A phenylalanine formed the very tip of the target's chain, offering an aromatic ring at one edge of the binding site. The target was a DUF424 family protein from Thermoprotei, possibly a single domain of it, and the binder was a nanobody. All structures and effects on binding were computed, and none was tested by experiment.

Target sequence: MADLYSLKIIKTESSKTVLVCDAELLGKKFTESKGVLDISEEYYGGEIVEEEAVMTELINADYISLVGERSVNLGVKSGMIHPEAVTRISGIPYAIFVNTLF

Starting nanobody, numbered sequentially along its chain: QVQLQESGGGLVQAGGSLKLSCTASGLTSRILAMGWFRQIARKKREFVASIIVATGSTNYLDSVKGRFIISRDDAKNTLYLQMNSLKPEDTAVYYCAAVIPSPDNPAAIEPPYWGQGTQVTVSS

Computed backbone of the complex, before any changes:
């Protein structure tokens, strides 16, 4: 059974944004007293891919948003996400990476 | 309402030093990254230096590397830029920028917040 991800890439003239979530989390919303994690298809919905495609796109991204255990783990494994930067809402981890090229 | 306020600009002779500050207020979540940009009249803003809050990782424009030092006081939510060995070409308005998670969806990426800018003038 291959682990699946939703991978969305948004490119402008000056930036590349990569949005990744565990595929099964797409369209879900998690709420706790401290905040809301909204994994909307509008924002995160992209191509359904396996790990290799995600890792390829992470390496030159300017902004990265990762949601879910597997997605966040890929960010940490790639060296783009420091483990201490990972946050959780309702047990679901997420992380954002910002490159120095605003 | 998130606000960034720069200070510390002024007139200085070439070879001199200045220290810029940028204080963030109105925060609803943790700042992810901060940086300094500068703008010379009628040109695009130019990246100067940045710091990633979680790791302390810094990056610099090549022409300022070794002369400028970015730092941050986490307790005060204040970003600094120590500018040494200033040159006339460093003359610009210096802007502070911060990347902060969306209050409505903290995994979502918003455009950076910007300060109003502080003028630095280096005379020859």
């Amino acid at each position: 059974m291959a682990d699946l991800y939703s991978l969305k890439i948004i490119k402008t003239e000056s930036s590349k944004t990569v949005l990744v979530c565990d595929a099964e989390l797409l369209g879900k919303k998690f709420t706790e007293s401290k905040g809301v994690l909204d994994i909307s298809e509008e924002y995160y919905g992209g191509e359904i891919v396996e790990e290799e495609a995600v890792m390829t796109e992470l390496i030159n991204a300017d902004y990265i948003s990762l949601v879910g255990e597997r997605s966040v783990n890929l960010g940490v494994k790639s060296g783009m996400i420091h483990p201490e930067a990972v946050t959780r809402i309702s047990g679901i981890p997420y992380a954002i990476f910002v490159n120095t090229l605003f | 309402q998130v606000q960034l306020q720069e200070s510390g600009g002024g007139l200085v002779q070439a070879g001199g030093s200045l220290k810029l500050s940028c204080t963030a207020s109105g925060l609803t979540s943790r700042i992810l990254a901060m940086g300094w940009f500068r703008q010379i009249a009628r040109k695009k803003r130019e990246f100067v230096a940045s710091i990633i809050v979680a790791t302390g990782s810094t990056n610099y424009l090549d022409s300022v590397k070794g002369r400028f030092i970015i730092s941050r006081d986490d307790a005060k939510n204040t970003l600094y830029l120590q500018m040494n060995s200033l040159k006339p070409e460093d003359t610009a308005v210096y802007y502070c920028a911060a990347v902060i998670p969306s209050p409505d969806n903290p995994a979502a990426i918003e455009p950076p917040y910007w300060g109003q800018g502080t003028q630095v003038t280096v005379s020859s």

That ring, the target's Phe102, lay against the nanobody's framework and third binding loop, CDR3. The loop also reached across the target's strands to Tyr43, Tyr63 and Tyr94, while CDR1 met target Ile96 and Val98, and CDR2 met His82 and Thr100. Every substitution was in the nanobody, and each mutant was compared with the parent sequence, the best design up to that point.

## Mutant 1

Changing glycine 35 to isoleucine in CDR1 and asparagine 105 to arginine in CDR3 was predicted to weaken binding. Gly35 had grazed target Phe102, and Asn105 had hydrogen-bonded to the backbone of target Asp38. The mutant had no reliable pose, so either crowding or loss of that bond remained possible. The parent stayed.

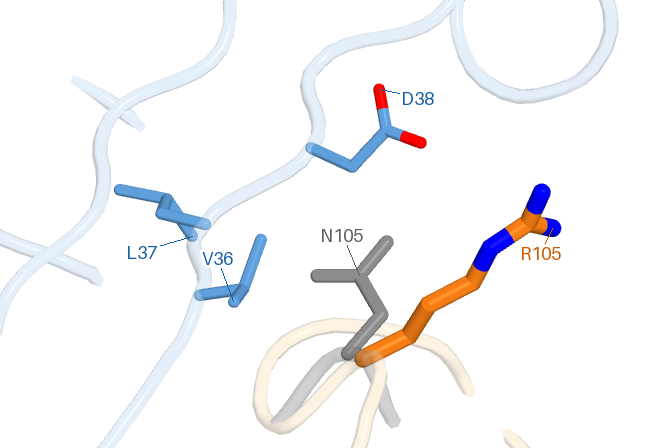
Asparagine 105 to arginine near target Val36, Leu37 and Asp38, with the old side chain gray, the new one orange and the target blue. Here and below, any dashes link polar atoms that lie close in one sampled model; the discussion ignores those that don't recur across predictions.

## Mutant 2

With arginine 30 to lysine in CDR1 and proline 106 to isoleucine in CDR3, predicted binding improved. Position 30 gave up only marginal contacts. Pro106 had rested on target Ile89 and Tyr94; isoleucine kept Tyr94 and added a backbone-to-backbone hydrogen bond with target Val36. Unlike proline, isoleucine has a backbone NH to donate, which may explain the gain. Both substitutions entered the parent sequence.

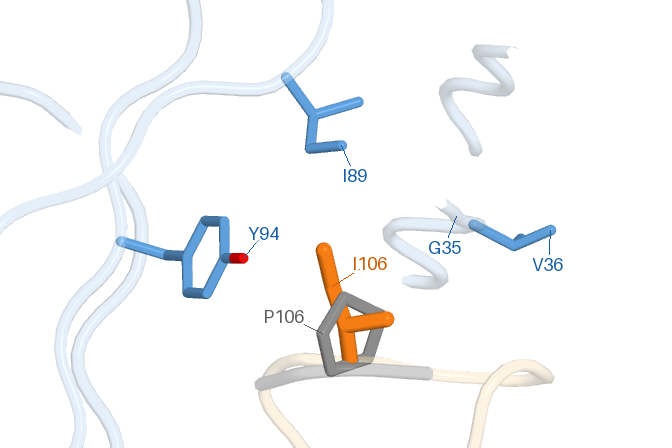
Proline 106 to isoleucine beside target Val36, Ile89 and Tyr94.

## Mutant 3

Isoleucine 52 to aspartate in CDR2, with alanine 108 to leucine in CDR3, was predicted to bind better. Position 52 lost a faint contact with target Val98, while leucine, like alanine, lay against target Tyr43. A larger hydrocarbon could cover more of that ring, but the binder's Ser50 and Ile109 each lost a hydrogen bond, so the contacts did not fully explain the result. This became the parent.

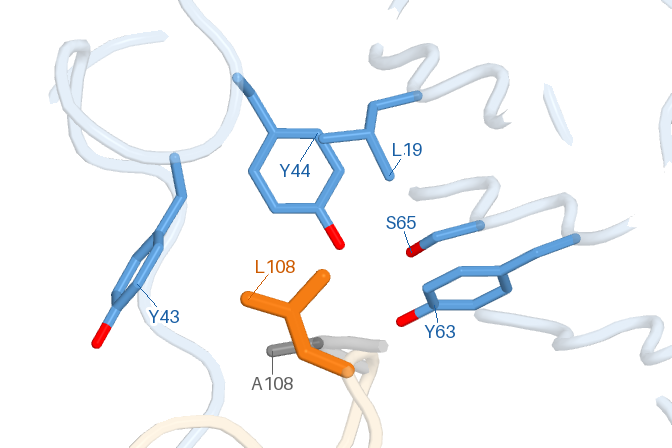
Alanine 108 to leucine near target Leu19, Tyr43 and Tyr44.

## Mutant 4

Leucine 32 to valine in CDR1 and isoleucine 106 to valine together lowered predicted binding. Leu32 had sat against target Ile96, which the shorter valine scarcely reached. Val106 preserved the backbone bond to target Val36 and contact with Leu37 and Tyr94. Trimming two hydrophobic side chains probably loosened the fit, and neither change was kept.

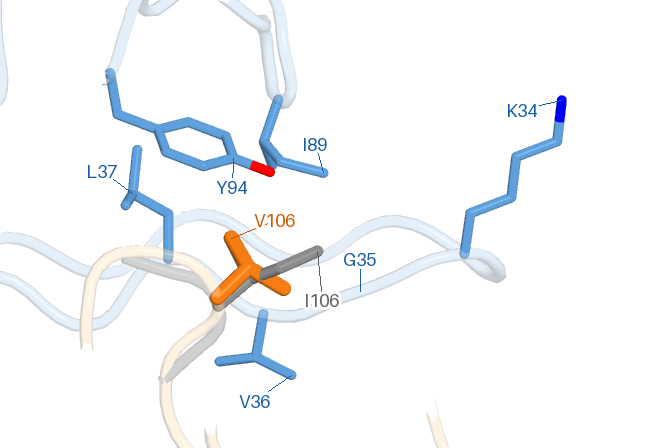
Isoleucine 106 to valine among target Val36, Leu37 and Tyr94.

## Mutant 5

The mutant carrying isoleucine 106 to threonine and leucine 108 to valine was predicted to bind far worse. No dependable complex emerged. Threonine may have been too polar for target Val36, Leu37 and Tyr94, or valine a poor fit against Tyr43. The parent was retained.

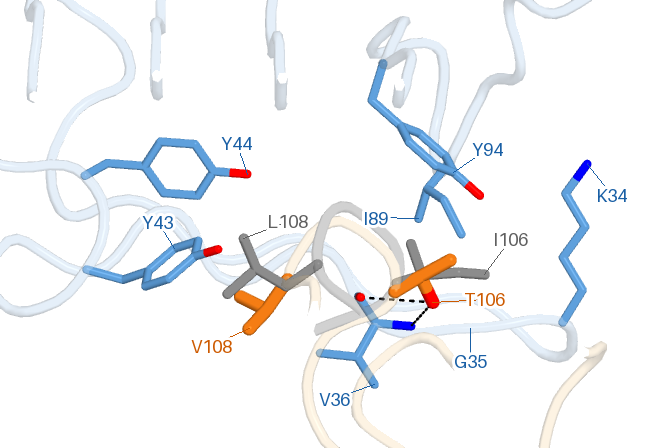
Isoleucine 106 to threonine and leucine 108 to valine near target Val36, Tyr43 and Tyr94.

## Mutant 6

Aspartate 104 to glycine in CDR3, paired with isoleucine 106 to leucine, sharply reduced predicted binding. Asp104 had only brushed target Val36, Asp38 and Tyr43, yet the pose became uncertain. Glycine might have slackened the loop, while leucine's different branching might have fitted poorly against target Tyr94. Both were discarded.

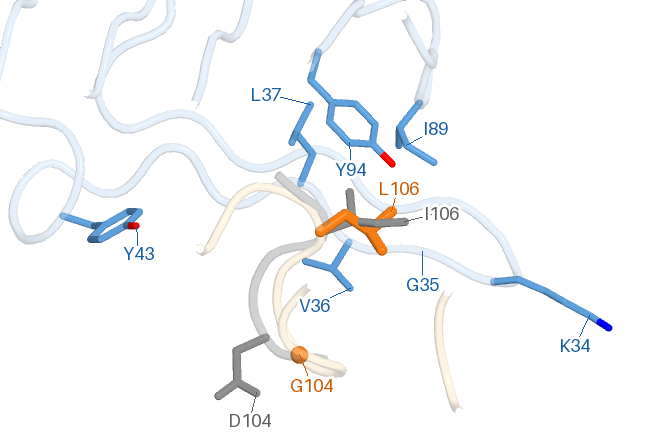
Aspartate 104 to glycine and isoleucine 106 to leucine near target Val36, Tyr43 and Tyr94.

## Mutant 7

After glycine 35 to tyrosine and isoleucine 106 to lysine, the nanobody was predicted to bind much worse. It could not be placed with confidence. Lysine brought charge to a largely hydrophobic patch, and tyrosine added bulk where glycine had skimmed target Leu101. Either could have been responsible, and the parent stood.

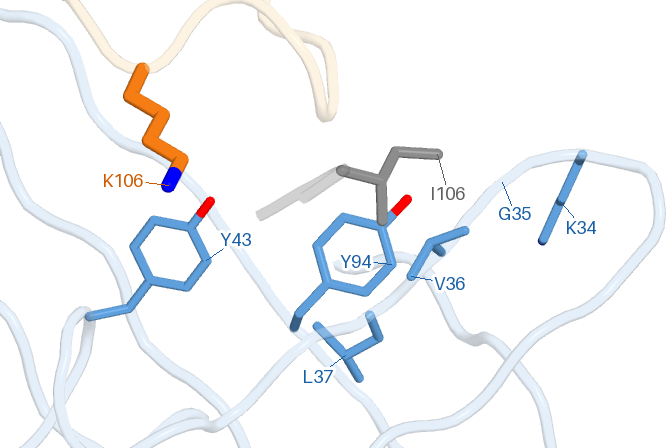
Isoleucine 106 to lysine, laid onto the parent's pose, near target Val36, Leu37 and Tyr94.

## Mutant 8

Leucine 32 to glycine and aspartate 104 to glutamate caused a large drop in predicted binding. The model settled on no clear arrangement. Glycine removed the side chain that had met target Ile96, a plausible cost, although glutamate's extra length could also have mattered. Neither was adopted.

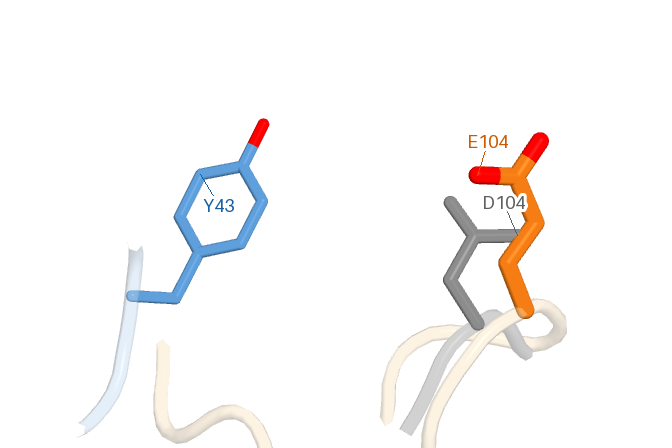
Aspartate 104 to glutamate beside target Tyr43.

## Mutant 9

Combining aspartate 104 to proline with isoleucine 106 to leucine gave far worse predicted binding. Again there was no trustworthy pose. Leucine at 106 had now fared badly beside both a flexible and a rigid residue, but both mutants also lacked Asp104, leaving the cause open. The parent remained.

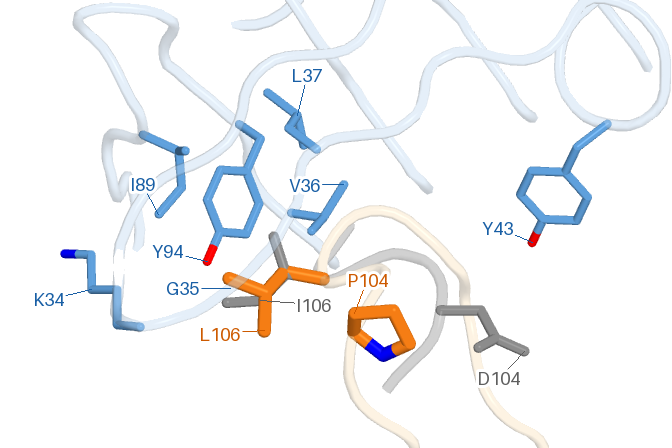
Aspartate 104 to proline and isoleucine 106 to leucine near target Val36, Tyr43 and Tyr94.

## Mutant 10

Aspartate 104 to serine, alongside isoleucine 109 to methionine in CDR3, was predicted to bind far worse. Ile109 had lain against target Tyr63 and Ile96, and flexible methionine may have held them less well; the pose was too uncertain to tell. Every replacement of Asp104 had accompanied such uncertainty, suggesting a role in shaping the loop. This pair was also dropped.

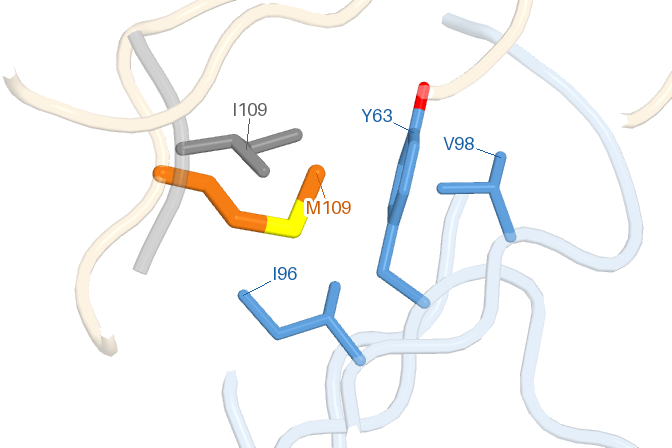
Isoleucine 109 to methionine near target Tyr63, Ile96 and Val98.

## Mutant 11

Alanine 33 to valine in CDR1 and isoleucine 109 to proline strengthened predicted binding. Alanine had hardly reached target Leu101, whereas valine nestled against Val98 and Phe102. Proline lost a backbone hydrogen bond to target Tyr63 but still contacted Tyr63 and Ile96. Fuller packing, a stiffer loop or both may have compensated. The pair was carried forward.

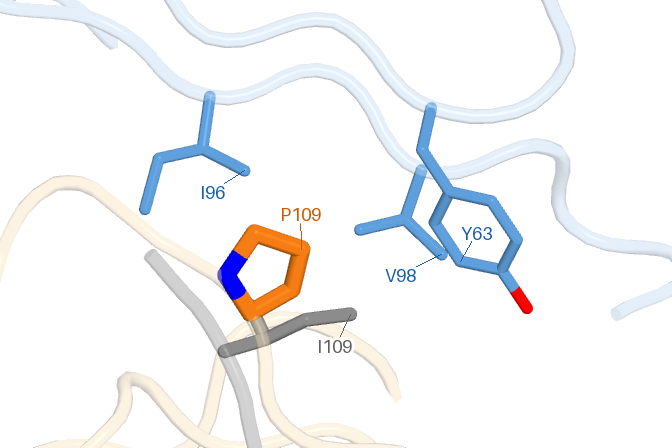
Isoleucine 109 to proline beside target Tyr63, Ile96 and Val98.

## Mutant 12

With alanine 107 to valine and proline 112 to tyrosine, both in CDR3, predicted binding fell steeply. Ala107 had touched target Tyr94 while its backbone bonded to Ser65, and Pro112 had rested on target Phe102. The absence of a convincing pose suggested that at least one spot lacked room for a larger residue. The parent was unchanged.

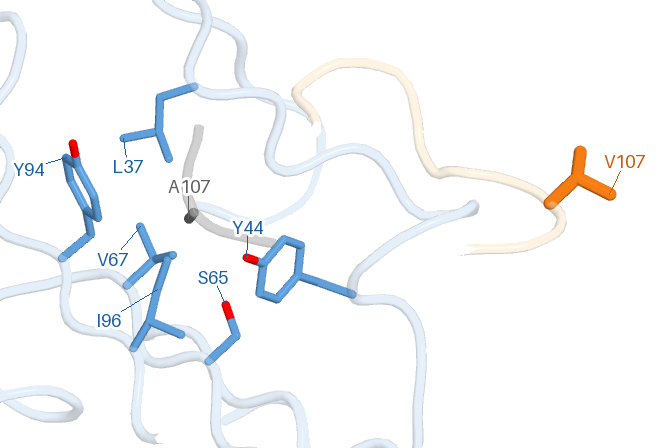
Alanine 107 to valine, laid onto the parent's pose, near target Ser65, Tyr94 and Ile96.

## Mutant 13

Asparagine 105 to aspartate with isoleucine 106 to valine was predicted to bind worse. Both backbone bonds to the target's Asp38 and Val36 survived, and aspartate traded contact with target Tyr43 for packing and a hydrogen bond with Tyr44. The contacts offered no clear explanation, though a negative charge beside Asp38 or the smaller valine could have hurt. Neither was retained.

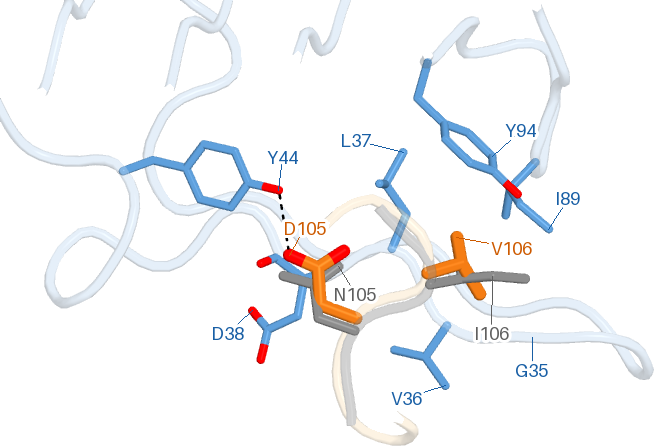
Asparagine 105 to aspartate and isoleucine 106 to valine near target Val36, Asp38, Tyr44 and Tyr94.

## Mutant 14

Valine 33 to threonine and leucine 108 to proline left predicted binding much weaker. No credible pose remained. Threonine put a hydroxyl where valine had met target Val98 and Phe102, while proline may have bent the loop and uncovered target Tyr43 and Tyr44. The parent held.

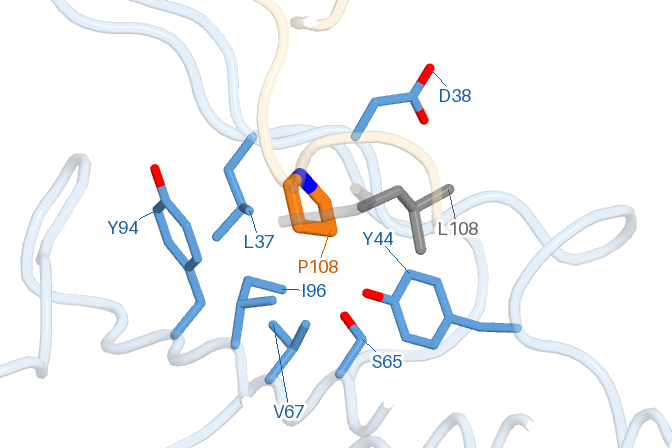
Leucine 108 to proline near target Leu37, Tyr44 and Ser65.

## Mutant 15

For serine 50 to aspartate in CDR2 and asparagine 105 to serine, the prediction was far worse binding. Position 50 largely withdrew from target Thr100, perhaps because a charge is costly to bury. Ser105 still bonded to the backbone of target Asp38 but lost Tyr43. The binder's Phe47 and Pro109 also lost packing, despite a new backbone bond from Ala107 to target Tyr44. The mutant was set aside.

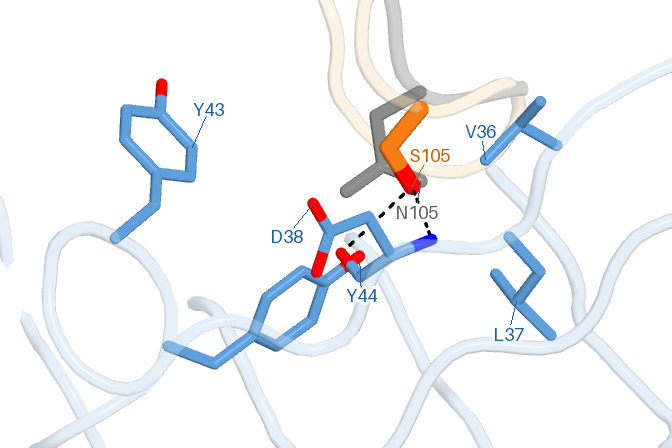
Asparagine 105 to serine beside target Asp38, Tyr43 and Tyr44.

## Mutant 16

Threonine 55 to aspartate in CDR2, together with leucine 108 to glycine, was predicted to bind far worse. The complex was poorly defined. Glycine left no side chain for target Tyr43 and Tyr44, and aspartate, replacing a contact with target His82, may have been repelled by nearby Glu84. Both were rejected.

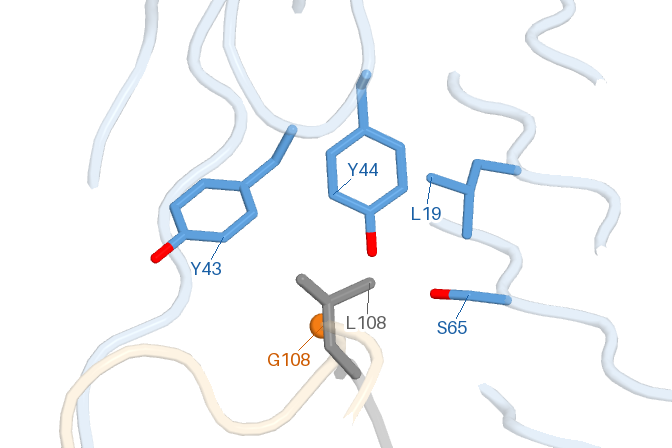
Leucine 108 to glycine near target Leu19, Tyr43 and Tyr44.

## Mutant 17

Threonine 55 to leucine and proline 101 to serine in CDR3 yielded better predicted binding. Leucine kept target His82 and extended to Glu84 and Ala85, and the binder's Phe37 gained contact with target Leu101. The broader packing was a plausible cause, though position 101, with no lasting contact before or after, could have acted through loop shape. This mutant became the parent.

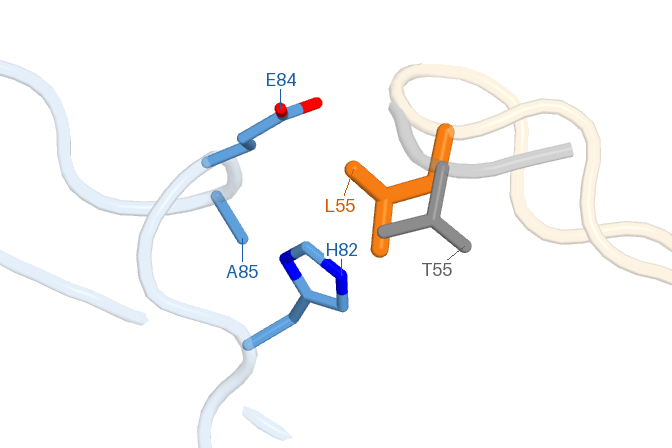
Threonine 55 to leucine against target His82, Glu84 and Ala85.

## Mutant 18

Aspartate 52 to asparagine and valine 53 to alanine, both in CDR2, greatly weakened predicted binding. Neither position contacted the target consistently in either form. The binder's Val33 and Ala97 lost target Phe102, however, while Ile106 gained Leu37, hinting at an indirect shift. The parent was kept.

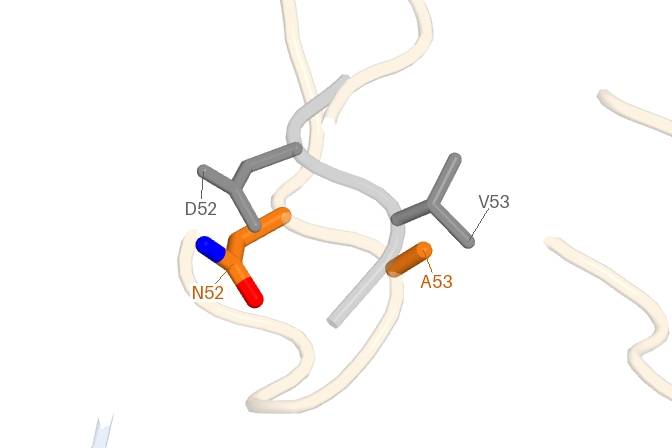
Aspartate 52 to asparagine and valine 53 to alanine, with no target residue close enough to draw.

## What the predictions favored

The best design overall was mutant 17, with a confidently modeled interface and far better predicted binding than the start. It carried the new residues Lys30, Val33, Asp52, Leu55, Ser101, Ile106, Leu108 and Pro109.

Final sequence: QVQLQESGGGLVQAGGSLKLSCTASGLTSKILVMGWFRQIARKKREFVASIDVALGSTNYLDSVKGRFIISRDDAKNTLYLQMNSLKPEDTAVYYCAAVISSPDNIALPEPPYWGQGTQVTVSS

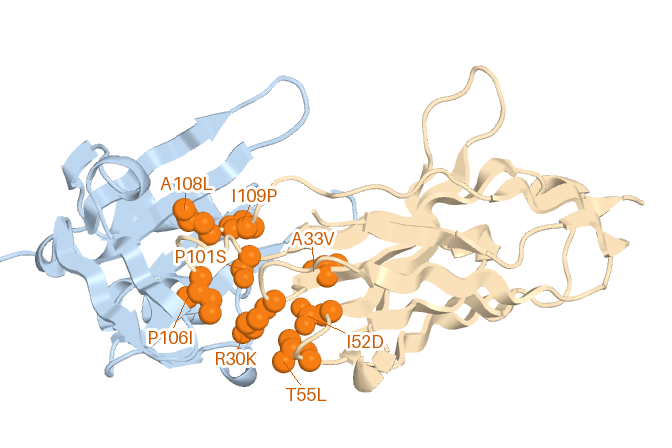
The final complex, with the target pale blue, the binder pale orange and the side chains that differ from the start as orange spheres.

Substitutions came in pairs, so each position's preference remained an inference. In CDR3, the predictions favored neutral Asn105 bonding to the backbone of target Asp38, Ile106 pairing with the Val36 backbone and covering Tyr94, and small Ala107 beside Ser65. They favored hydrophobic Leu108 against target Leu19, Tyr43 and Tyr44, and Pro109 against Tyr63 and Ile96.

Elsewhere, they favored Leu32 on target Ile96, Leu55 across His82, Glu84 and Ala85, and uncharged Ser50 and Asn59 at Thr100. Target Phe102 was best served by a nonpolar cradle of the binder's Val33, Phe37, Ala97, Val99 and Pro112.

The predictions disfavored mutants with added charge at binder positions 50, 55, 105 or 106, extra bulk at 35, 107 or 112, or smaller side chains at 32, 106 or 108. They also argued for preserving the binder's Asp104 and its Asp52 and Val53 pair, which appeared to matter despite little direct contact.